The starting design was a nanobody that sat against a set of strands and loops on a DUF5666 domain-containing protein from a Terriglobia bacterium. The target sequence may represent just one domain of that protein.

The target: MKTVTTLTTVFLGLAVSSFAADFKGFVQDESCSTKPAMKGDAACAKRCIDRGQKAVLVTEDGKIFKLAEQDKIKEHAGHNVTITGKLDGDTISIEKVTM

The starting nanobody: EVQLQASGGGLVQAGGSLRLSCAASGRTSSIKTTAWFRQAPGKEREFVTAITSNDVMKSYTDSVKGRFTISRDNAKNTVYLEMNSLKPEDTAVYYCATSTRILYAGPDRPEEYDYWGQGTQVTVSS

Here is the predicted structure of the unmutated complex.
Amino acid sequence: MKTVTTLTTVFLGLAVSSFAADFKGFVQDESCSTKPAMKGDAACAKRCIDRGQKAVLVTEDGKIFKLAEQDKIKEHAGHNVTITGKLDGDTISIEKVTM
Amino acid sequence: EVQLQASGGGLVQAGGSLRLSCAASGRTSSIKTTAWFRQAPGKEREFVTAITSNDVMKSYTDSVKGRFTISRDNAKNTVYLEMNSLKPEDTAVYYCATSTRILYAGPDRPEEYDYWGQGTQVTVSS
């Protein structure tokens, strides 16, 4: 029987987490997430996300994670949360959100 | 240049609790990710949990999620593993390890860790 031992490790192991993790951050609109002056602006985040801009998770150290399930996160716009989920590249697939 | 001392292991009955400590010394400001791995007799070493130094990310293997909690005390340069609802399957030598990189992806890969502690034995009797 041939061993398929290296396929996932060599090509996919650099960017894919196979484990769920907890990620702490602020739920902000993507357009303002890269602007230091807008960090933590809850009113702007809620308004812009309500108008259809995508929500992202902004960490304290400025890392930005994209969020796959926008419907699971909209109600948390402008709040600090913990997102439980799996990271694929820079996108979190949300399993749970807690505050 | 980083030294790690793992402690807190012991013998406990199933359903019990233990708290492991991983005390770091040396160039502790270089530590960006701390993880716990474990190795049961006759098995390969496996990932248990990790925490980043910026408190942004905590990761747990599925079999311990909800039962184990990783935390950090910066004042003591110590990472803790609080282990609750212990099962005989949790019996292993537990190793802590540190990386100089923030491992948002791939914290389960042993090759990403630069320094390793000597391990502490956890034995869970049925």
């Amino acid at each position: 029987m041939k061993t398929v031992t290296t396929l996932t490790t060599v090509f996919l192991g650099l960017a894919v987490s196979s484990f769920a993790a907890d990620f702490k951050g602020f739920v902000q609109d993507e357009s303002c997430s890269t602007k230091p002056a807008m960090k933590g602006d809850a009113a702007c985040a809620k308004r812009c996300i309500d108008r259809g801009q995508k929500a992202v998770l902004v960490t304290e150290d400025g890392k930005i994670f994209k969020l796959a399930e926008q419907d699971k996160i909209k109600e948390h716009a402008g709040h600090n949360v913990t997102i439980t989920g799996k990271l694929d590249g820079d996108t979190i697939s949300i399993e749970k959100v807690t505050m | 240049e980083v030294q790690l001392q793992a402690s807190g292991g012991g013998l406990v009955q199933a359903g019990g609790s233990l708290r492991l400590s991983c005390a770091a010394s040396g160039r502790t400001s270089s530590i960006k990710t701390t993880a716990w791995f474990r190795q049961a007799p006759g098995k390969e070493r496996e990932f248990v949990t990790a925490i980043t130094s910026n408190d942004v990310m905590k990761s747990y293997t599925d079999s311990v999620k909800g039962r184990f909690t990783i935390s950090r005390d910066n004042a003591k340069n110590t990472v803790y593993l609080e282990m609750n609802s212990l099962k005989p399957e949790d019996t292993a030598v537990y190793y802590c390890a540190t990386s100089t990189r923030i491992l948002y992806a791939g914290p389960d890969r042993p090759e990403e860790y630069d320094y390793w502690g000597q391990g502490t034995q956890v034995t869970v009797s049925s």

Residues are numbered sequentially along each chain, not by an antibody scheme. Every structure and outcome here came from computation, and none from an assay.

CDR2 lay along a target strand, with Val56 and Lys58 hydrogen-bonding, backbone to backbone, to the target's Lys24 and Asp22. Val56 also rested on the target's Thr59, Met57 covered its Ala21 and Phe23, and Asn54 hydrogen-bonded to its Asp61. From CDR3, Tyr104 leaned against the target's Lys63 and Phe65. The target's Phe19 was surrounded by Asp108 of CDR3 and the framework residues Phe47 and Thr61. This nanobody was the initial working design, the one to beat.

Round one put valine in place of Ile102 and glutamate in place of Tyr104, both in CDR3. Predicted affinity decreased sharply. Ile102 had only grazed the target's Asp61, whereas Tyr104 had a real footing on its Lys63 and Phe65, and the variant could not be placed reliably. Trading an aromatic ring for a charge beside a phenylalanine seemed the likelier cause, though the mutations were not separated.

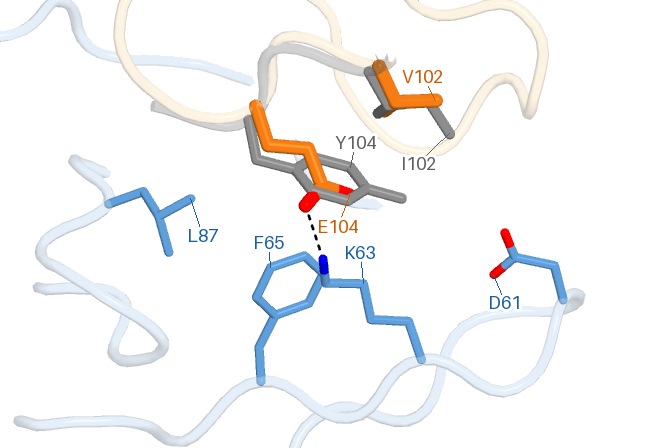
Glutamate in place of Tyr104 and valine in place of Ile102 near the target's Asp61, Lys63 and Phe65, with old side chains gray, new ones orange and target residues blue. Each close-up shows one of several predicted models, with close polar atoms joined by dashes; the text counts only contacts that most of the models share.

Round two tried asparagine in place of Val56 in CDR2, and this was computed to be strongly unfavorable. No dependable binding arrangement emerged. Valine had paired with the backbone of the target's Lys24 and touched its Thr59. Branched, nonpolar valine suits an extended strand much better than asparagine does, so both roles may have suffered.

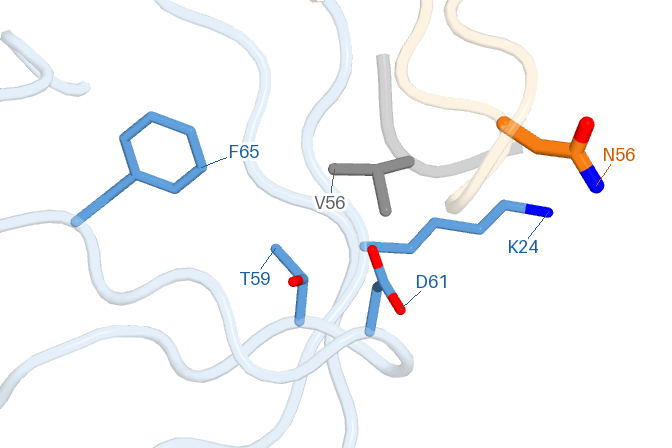
Asparagine in place of Val56, with the target's Lys24, Thr59 and Asp61.

In round three came arginine in place of Lys58 in CDR2 and glutamine in place of Ala105 in CDR3. The variant was predicted to bind more tightly and became the working design. Arginine kept the backbone bond to the target's Asp22, although its charge lay near the target's Lys24, also positive. Glutamine reached far enough to settle on the target's Leu87, which alanine had only brushed, and the binder's Asp55 gained a salt bridge to Lys24. Either mutation could have been responsible.

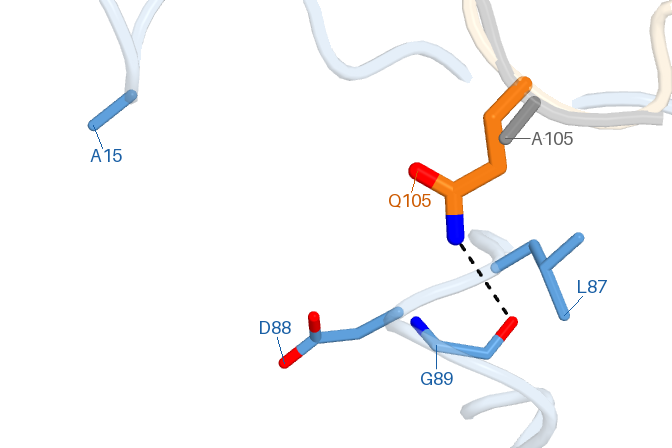
Glutamine in place of Ala105, with the target's Ala15, Leu87 and Gly89.

Round four combined glycine in place of Tyr104 with valine in place of Arg109, both in CDR3. The pair was computed to be highly unfavorable, leaving the binder's placement uncertain. Arg109 had no lasting contact with the target, so suspicion fell on glycine, which offers no side chain to the target's Lys63 and Phe65.

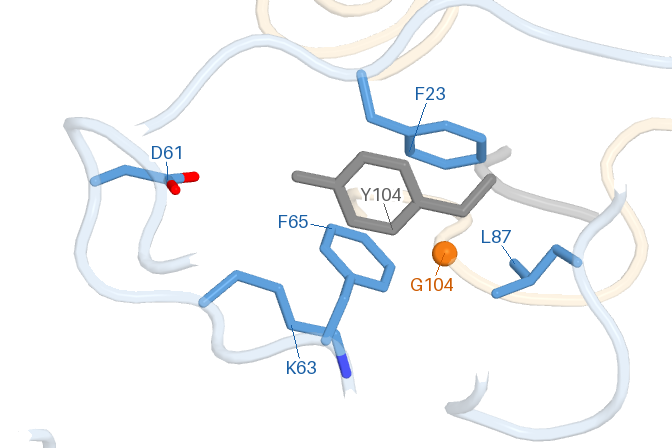
Glycine in place of Tyr104, with the target's Asp61, Lys63 and Phe65.

With aspartate in place of Arg58, in round five, predicted affinity decreased steeply. A negative charge might have looked attractive near the target's Lys24, but this residue's backbone partner was Asp22, itself negative. Repulsion there, or aspartate's poor fit to a strand, could explain why no credible complex was found.

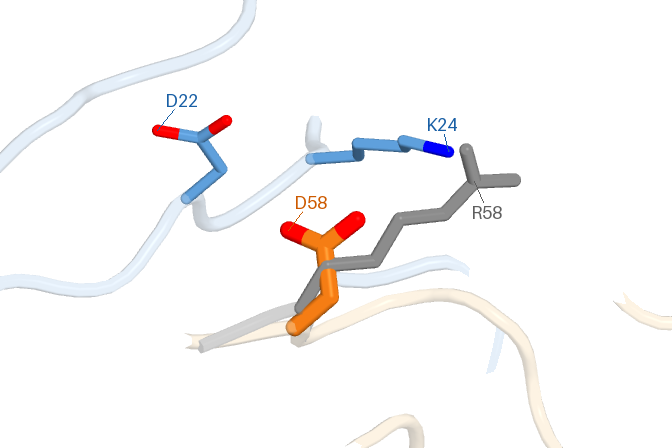
Aspartate in place of Arg58, with the target's Asp22 and Lys24.

Round six used methionine in place of Arg58 and, in CDR3, glutamine in place of Pro107. This design was predicted to bind more weakly. Methionine kept the backbone bond to the target's Asp22 and lay against that residue, while glutamine reached the target's Phe19, which proline had not steadily touched. The framework's Tyr60 even gained a backbone bond to the target's Ala20. However, the salt bridge from the binder's Asp55 to Lys24 disappeared, perhaps outweighing those gains.

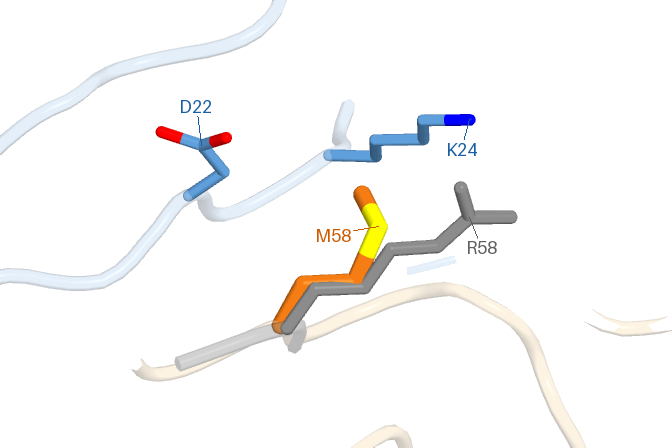
Methionine in place of Arg58, with the target's Asp22 and Lys24.

Round seven returned to those positions, with tyrosine in place of Arg58 and alanine in place of Pro107. Predicted affinity decreased greatly, and the model could not settle on a complex. A bulky, neutral ring may have suited the target's Asp22 poorly, or losing proline may have loosened CDR3.

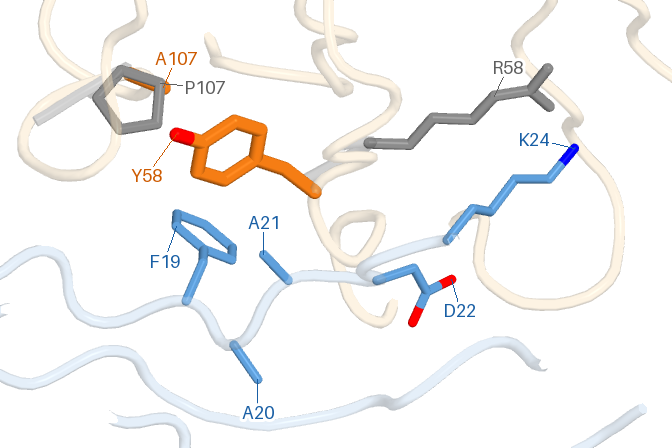
Tyrosine in place of Arg58 and alanine in place of Pro107, with the target's Phe19, Asp22 and Lys24.

For round eight, the mutations were glutamine in place of Arg58 and histidine in place of Ile102. Together they were computed to be very unfavorable, with no trustworthy structure to inspect. One removed the positive charge beside the target's Asp22, and the other put a polar ring where isoleucine had skimmed its Asp61. Their shares could not be told apart.

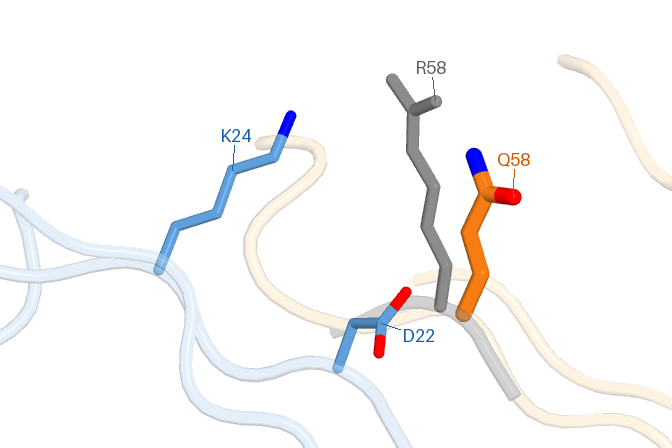
Glutamine in place of Arg58, with the target's Asp22 and Lys24.

Round nine brought lysine in place of Asp55 in CDR2 and asparagine in place of Tyr104. The result was predicted to bind far more weakly, and its position on the target was unresolved. Lysine put a like charge where there had been a salt bridge to the target's Lys24, and asparagine was probably too small to cover its Lys63 and Phe65. Either might have been enough.

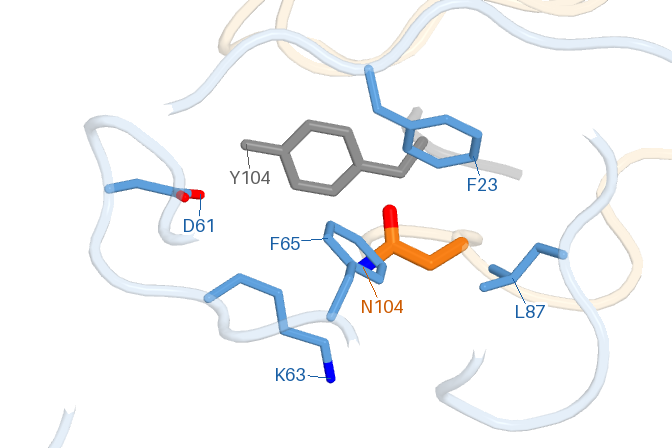
Asparagine in place of Tyr104, with the target's Asp61, Lys63 and Phe65.

Round ten placed two mutations in CDR3, threonine in place of Gln105 and valine in place of Asp108. Predicted affinity decreased. The shorter threonine only skimmed the target's Leu87, where glutamine had rested, and valine lost hold of the target's Phe19, as did the binder's Phe47. The framework gained a backbone bond from Tyr60 to the target's Ala20 and a salt bridge from Lys65 to its Glu95, but these apparently did not make up for the lost packing.

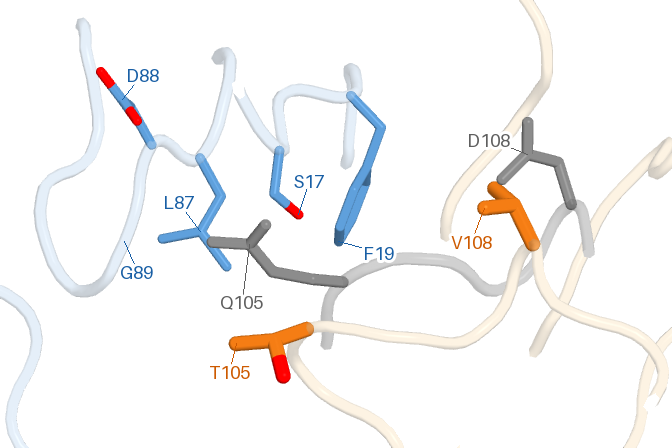
Threonine in place of Gln105 and valine in place of Asp108, with the target's Phe19, Leu87 and Gly89.

Round eleven tested asparagine in place of Thr33 in CDR1. It was computed to be favorable and was carried into the working design. Neither side chain steadily touched the target, so direct contact did not explain the gain. Elsewhere, the framework bonds from Tyr60 to the target's Ala20 and from Lys65 to its Glu95 appeared. Gln105 left the target's Leu87 and now hydrogen-bonded to the backbone of its Gly89, while Tyr104 hydrogen-bonded to its Asp61. The mutation may have subtly shifted how the binder sat.

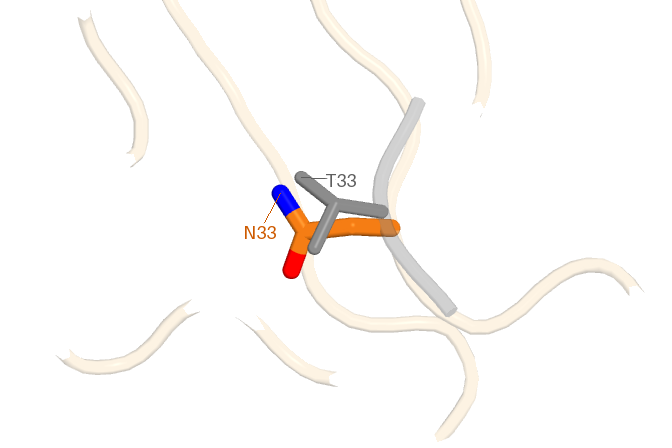
Asparagine in place of Thr33, with no target residue near enough to draw.

In round twelve, with histidine in place of Tyr104 and leucine in place of Gln105, the binder was predicted to bind much more weakly. No firm placement was found. Histidine is aromatic, but smaller than tyrosine and without the hydroxyl that could reach the target's Asp61. Leucine's side chain cannot hydrogen-bond to the target's Gly89. Both neighbors had plausibly lost something useful.

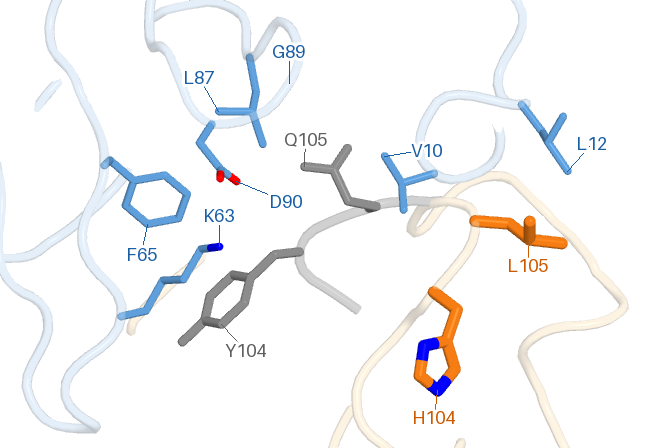
Histidine in place of Tyr104 and leucine in place of Gln105, laid onto the earlier design's pose, with the target's Lys63, Phe65, Gly89 and Asp90.

Round thirteen introduced leucine in place of Asp108 and leucine in place of Glu112, both in CDR3. Predicted affinity increased, and this became the working design. Leu108 lay on the target's Phe19 as aspartate had, but a nonpolar side chain is a more natural partner for that ring, and leucine reaches farther than the valine tried earlier. Position 112 stayed clear of the target, while Gln105 gained a hydrogen bond to the target's Asp90. Leu108 offered the simplest explanation, though it was never tested alone.

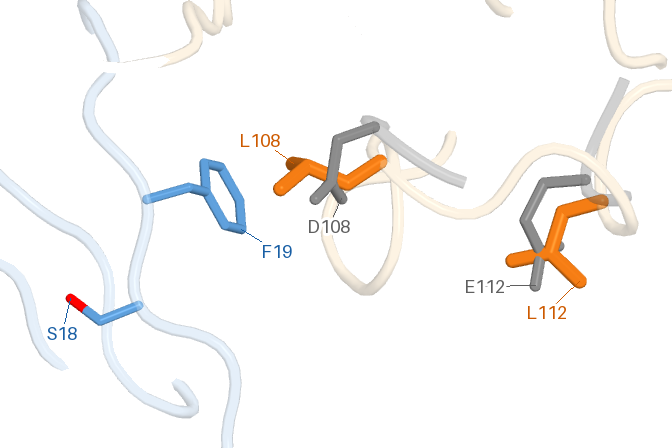
Leucine in place of Asp108 and of Glu112, with the target's Ser18 and Phe19.

Round fourteen tried aspartate in place of Glu111 in CDR3. Predicted affinity was essentially unchanged, and the working design kept its glutamate. This was consistent with a mutation that preserved the charge at a position making no stable contact with the target.

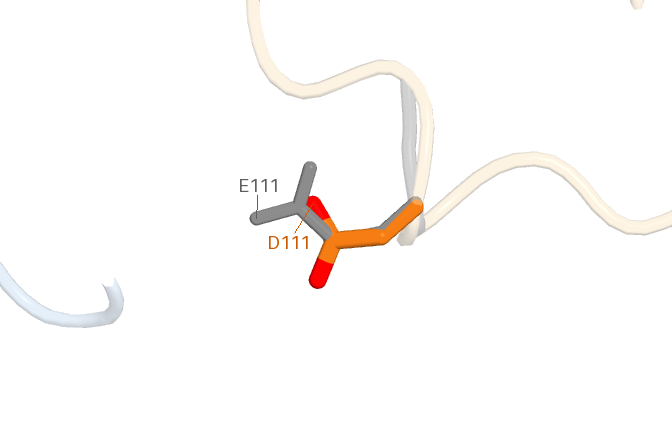
Aspartate in place of Glu111, with the old binder laid onto the new pose and no target residue near enough to draw.

Round fifteen paired histidine in place of Tyr104 with asparagine in place of Pro107. This was computed to be strongly unfavorable, and the complex became too uncertain to read. By now Pro107 rested on the target's Phe19, and Tyr104 lay across its Asp61, Lys63 and Phe65, so the two more polar replacements probably disturbed separate patches at once.

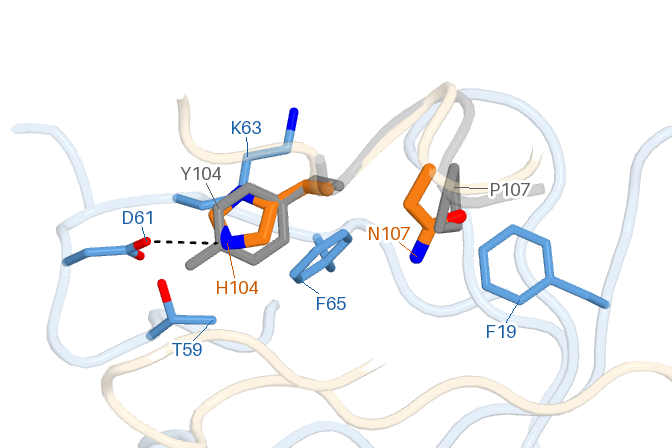
Histidine in place of Tyr104 and asparagine in place of Pro107, with the target's Phe19, Asp61, Lys63 and Phe65.

Round sixteen had asparagine in place of Tyr104 and histidine in place of Gln105. Predicted affinity decreased by a wide margin. Histidine preserved glutamine's hydrogen bonds to the target's Gly89 and Asp90, and added packing on Gly89. Asparagine, however, lost the bond to the target's Asp61 and made only glancing contact with its Lys63 and Phe65. That contrast pointed toward the missing tyrosine.

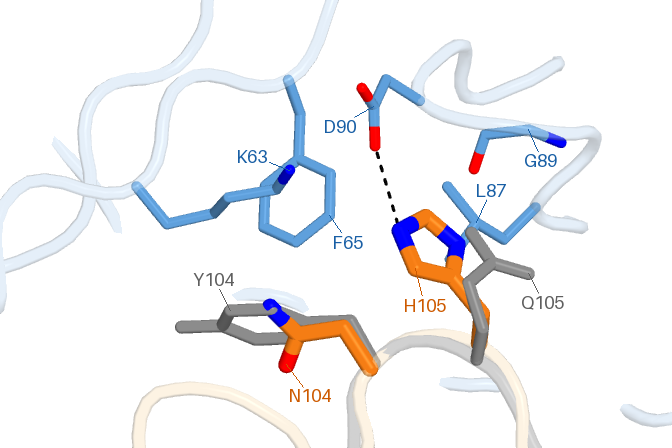
Asparagine in place of Tyr104 and histidine in place of Gln105, with the old binder laid onto the new pose and the target's Lys63, Phe65, Gly89 and Asp90.

In round seventeen, leucine in place of Asn54 in CDR2 came with arginine in place of Tyr104. The variant was predicted to bind far more weakly. Leucine pressed against the target's Asp61, which asparagine by then hardly reached, but arginine found no stable contact, perhaps repelled by the target's Lys63. The binder's Gln105 also lost its bonds to Gly89 and Asp90, and its Met57 came off the target's Ala21, suggesting a wider loosening.

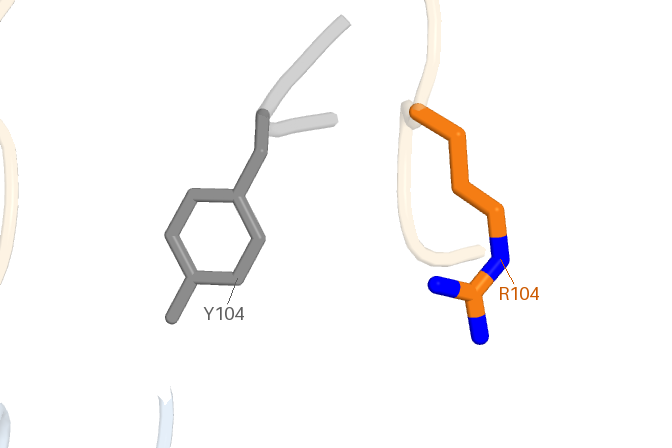
Arginine in place of Tyr104, with the old binder laid onto the new pose and no target residue near enough to draw.

Round eighteen changed neighbors in CDR2, with asparagine in place of Arg58 and methionine in place of Ser59. The combination was computed to be very unfavorable and gave no convincing complex. Arginine had paired with the target's Asp22 and serine had nestled against its Phe19, so a poor strand former beside a much larger side chain may have upset the pairing.

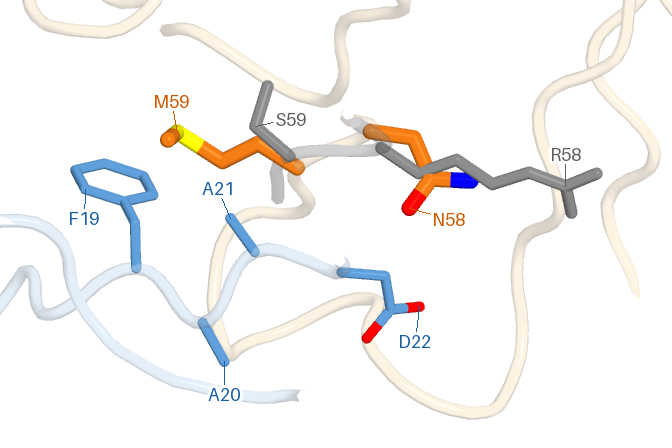
Asparagine in place of Arg58 and methionine in place of Ser59, with the target's Phe19, Ala21 and Asp22.

Round nineteen tried lysine in place of Arg58, again with methionine in place of Ser59. Predicted affinity decreased sharply. Lysine kept the backbone bond to the target's Asp22, and methionine touched its Ala21 as well as Phe19. Yet the binder's Met57 lost Phe19, its Tyr60 lost the backbone bond to Ala20, and its Asp62 lost a salt bridge to the target's Lys86. Since lysine had been tolerated in the starting design, crowding by the new methionine was the more plausible cause.

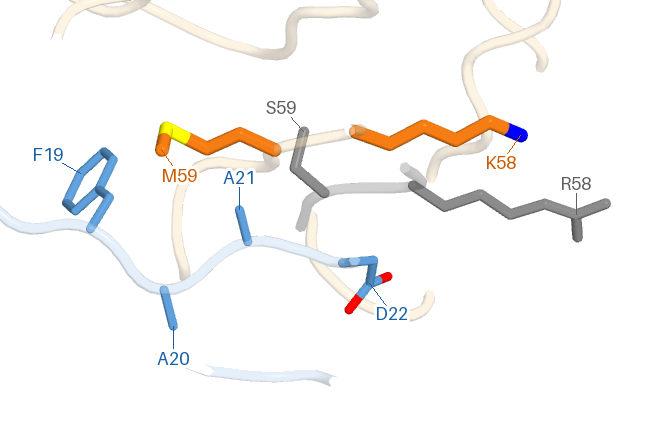
Lysine in place of Arg58 and methionine in place of Ser59, with the target's Phe19, Ala21 and Asp22.

The best design overall was therefore the one from round thirteen, carrying Asn33, Arg58, Gln105, Leu108 and Leu112. It had a confidently modelled interface and was predicted to bind far more tightly than the starting nanobody.

Its sequence: EVQLQASGGGLVQAGGSLRLSCAASGRTSSIKNTAWFRQAPGKEREFVTAITSNDVMRSYTDSVKGRFTISRDNAKNTVYLEMNSLKPEDTAVYYCATSTRILYQGPLRPELYDYWGQGTQVTVSS

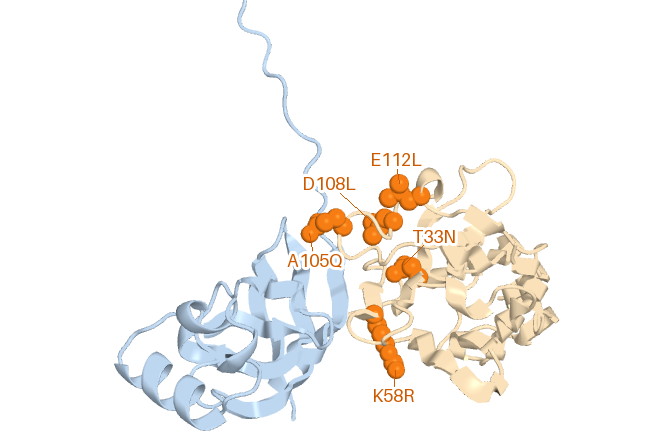
The whole final complex, with the target pale blue, the binder pale orange and the side chains that differ from the start as orange spheres.

So what did this target want? The predictions favored a binder that ran alongside its strand, with Val56, Arg58 and Tyr60 pairing with the backbone of the target's Lys24, Asp22 and Ala20. Along that stretch they favored valine at 56, a long, positive side chain at 58 and a small one at 59. The target's Phe19 was best enclosed by the binder's Met57, Ser59, Pro107 and Leu108, a largely nonpolar group. Around the edges, the binder's Asp55, Asp62 and Lys65 met opposite charges on the target's Lys24, Lys86 and Glu95.

In CDR3, the predictions favored tyrosine at 104, with its ring on the target's Lys63 and Phe65 and a hydrogen bond to Asp61. Every variant without it fared far worse, although each carried a second mutation. Position 105 appeared to suit a polar side chain long enough to reach the target's Gly89 and Asp90, and asparagine at 33 helped without touching the target. The clearest things to avoid were asparagine at 56 and aspartate at 58, followed, on less direct evidence, by bulk at 59 and any loss of Tyr104.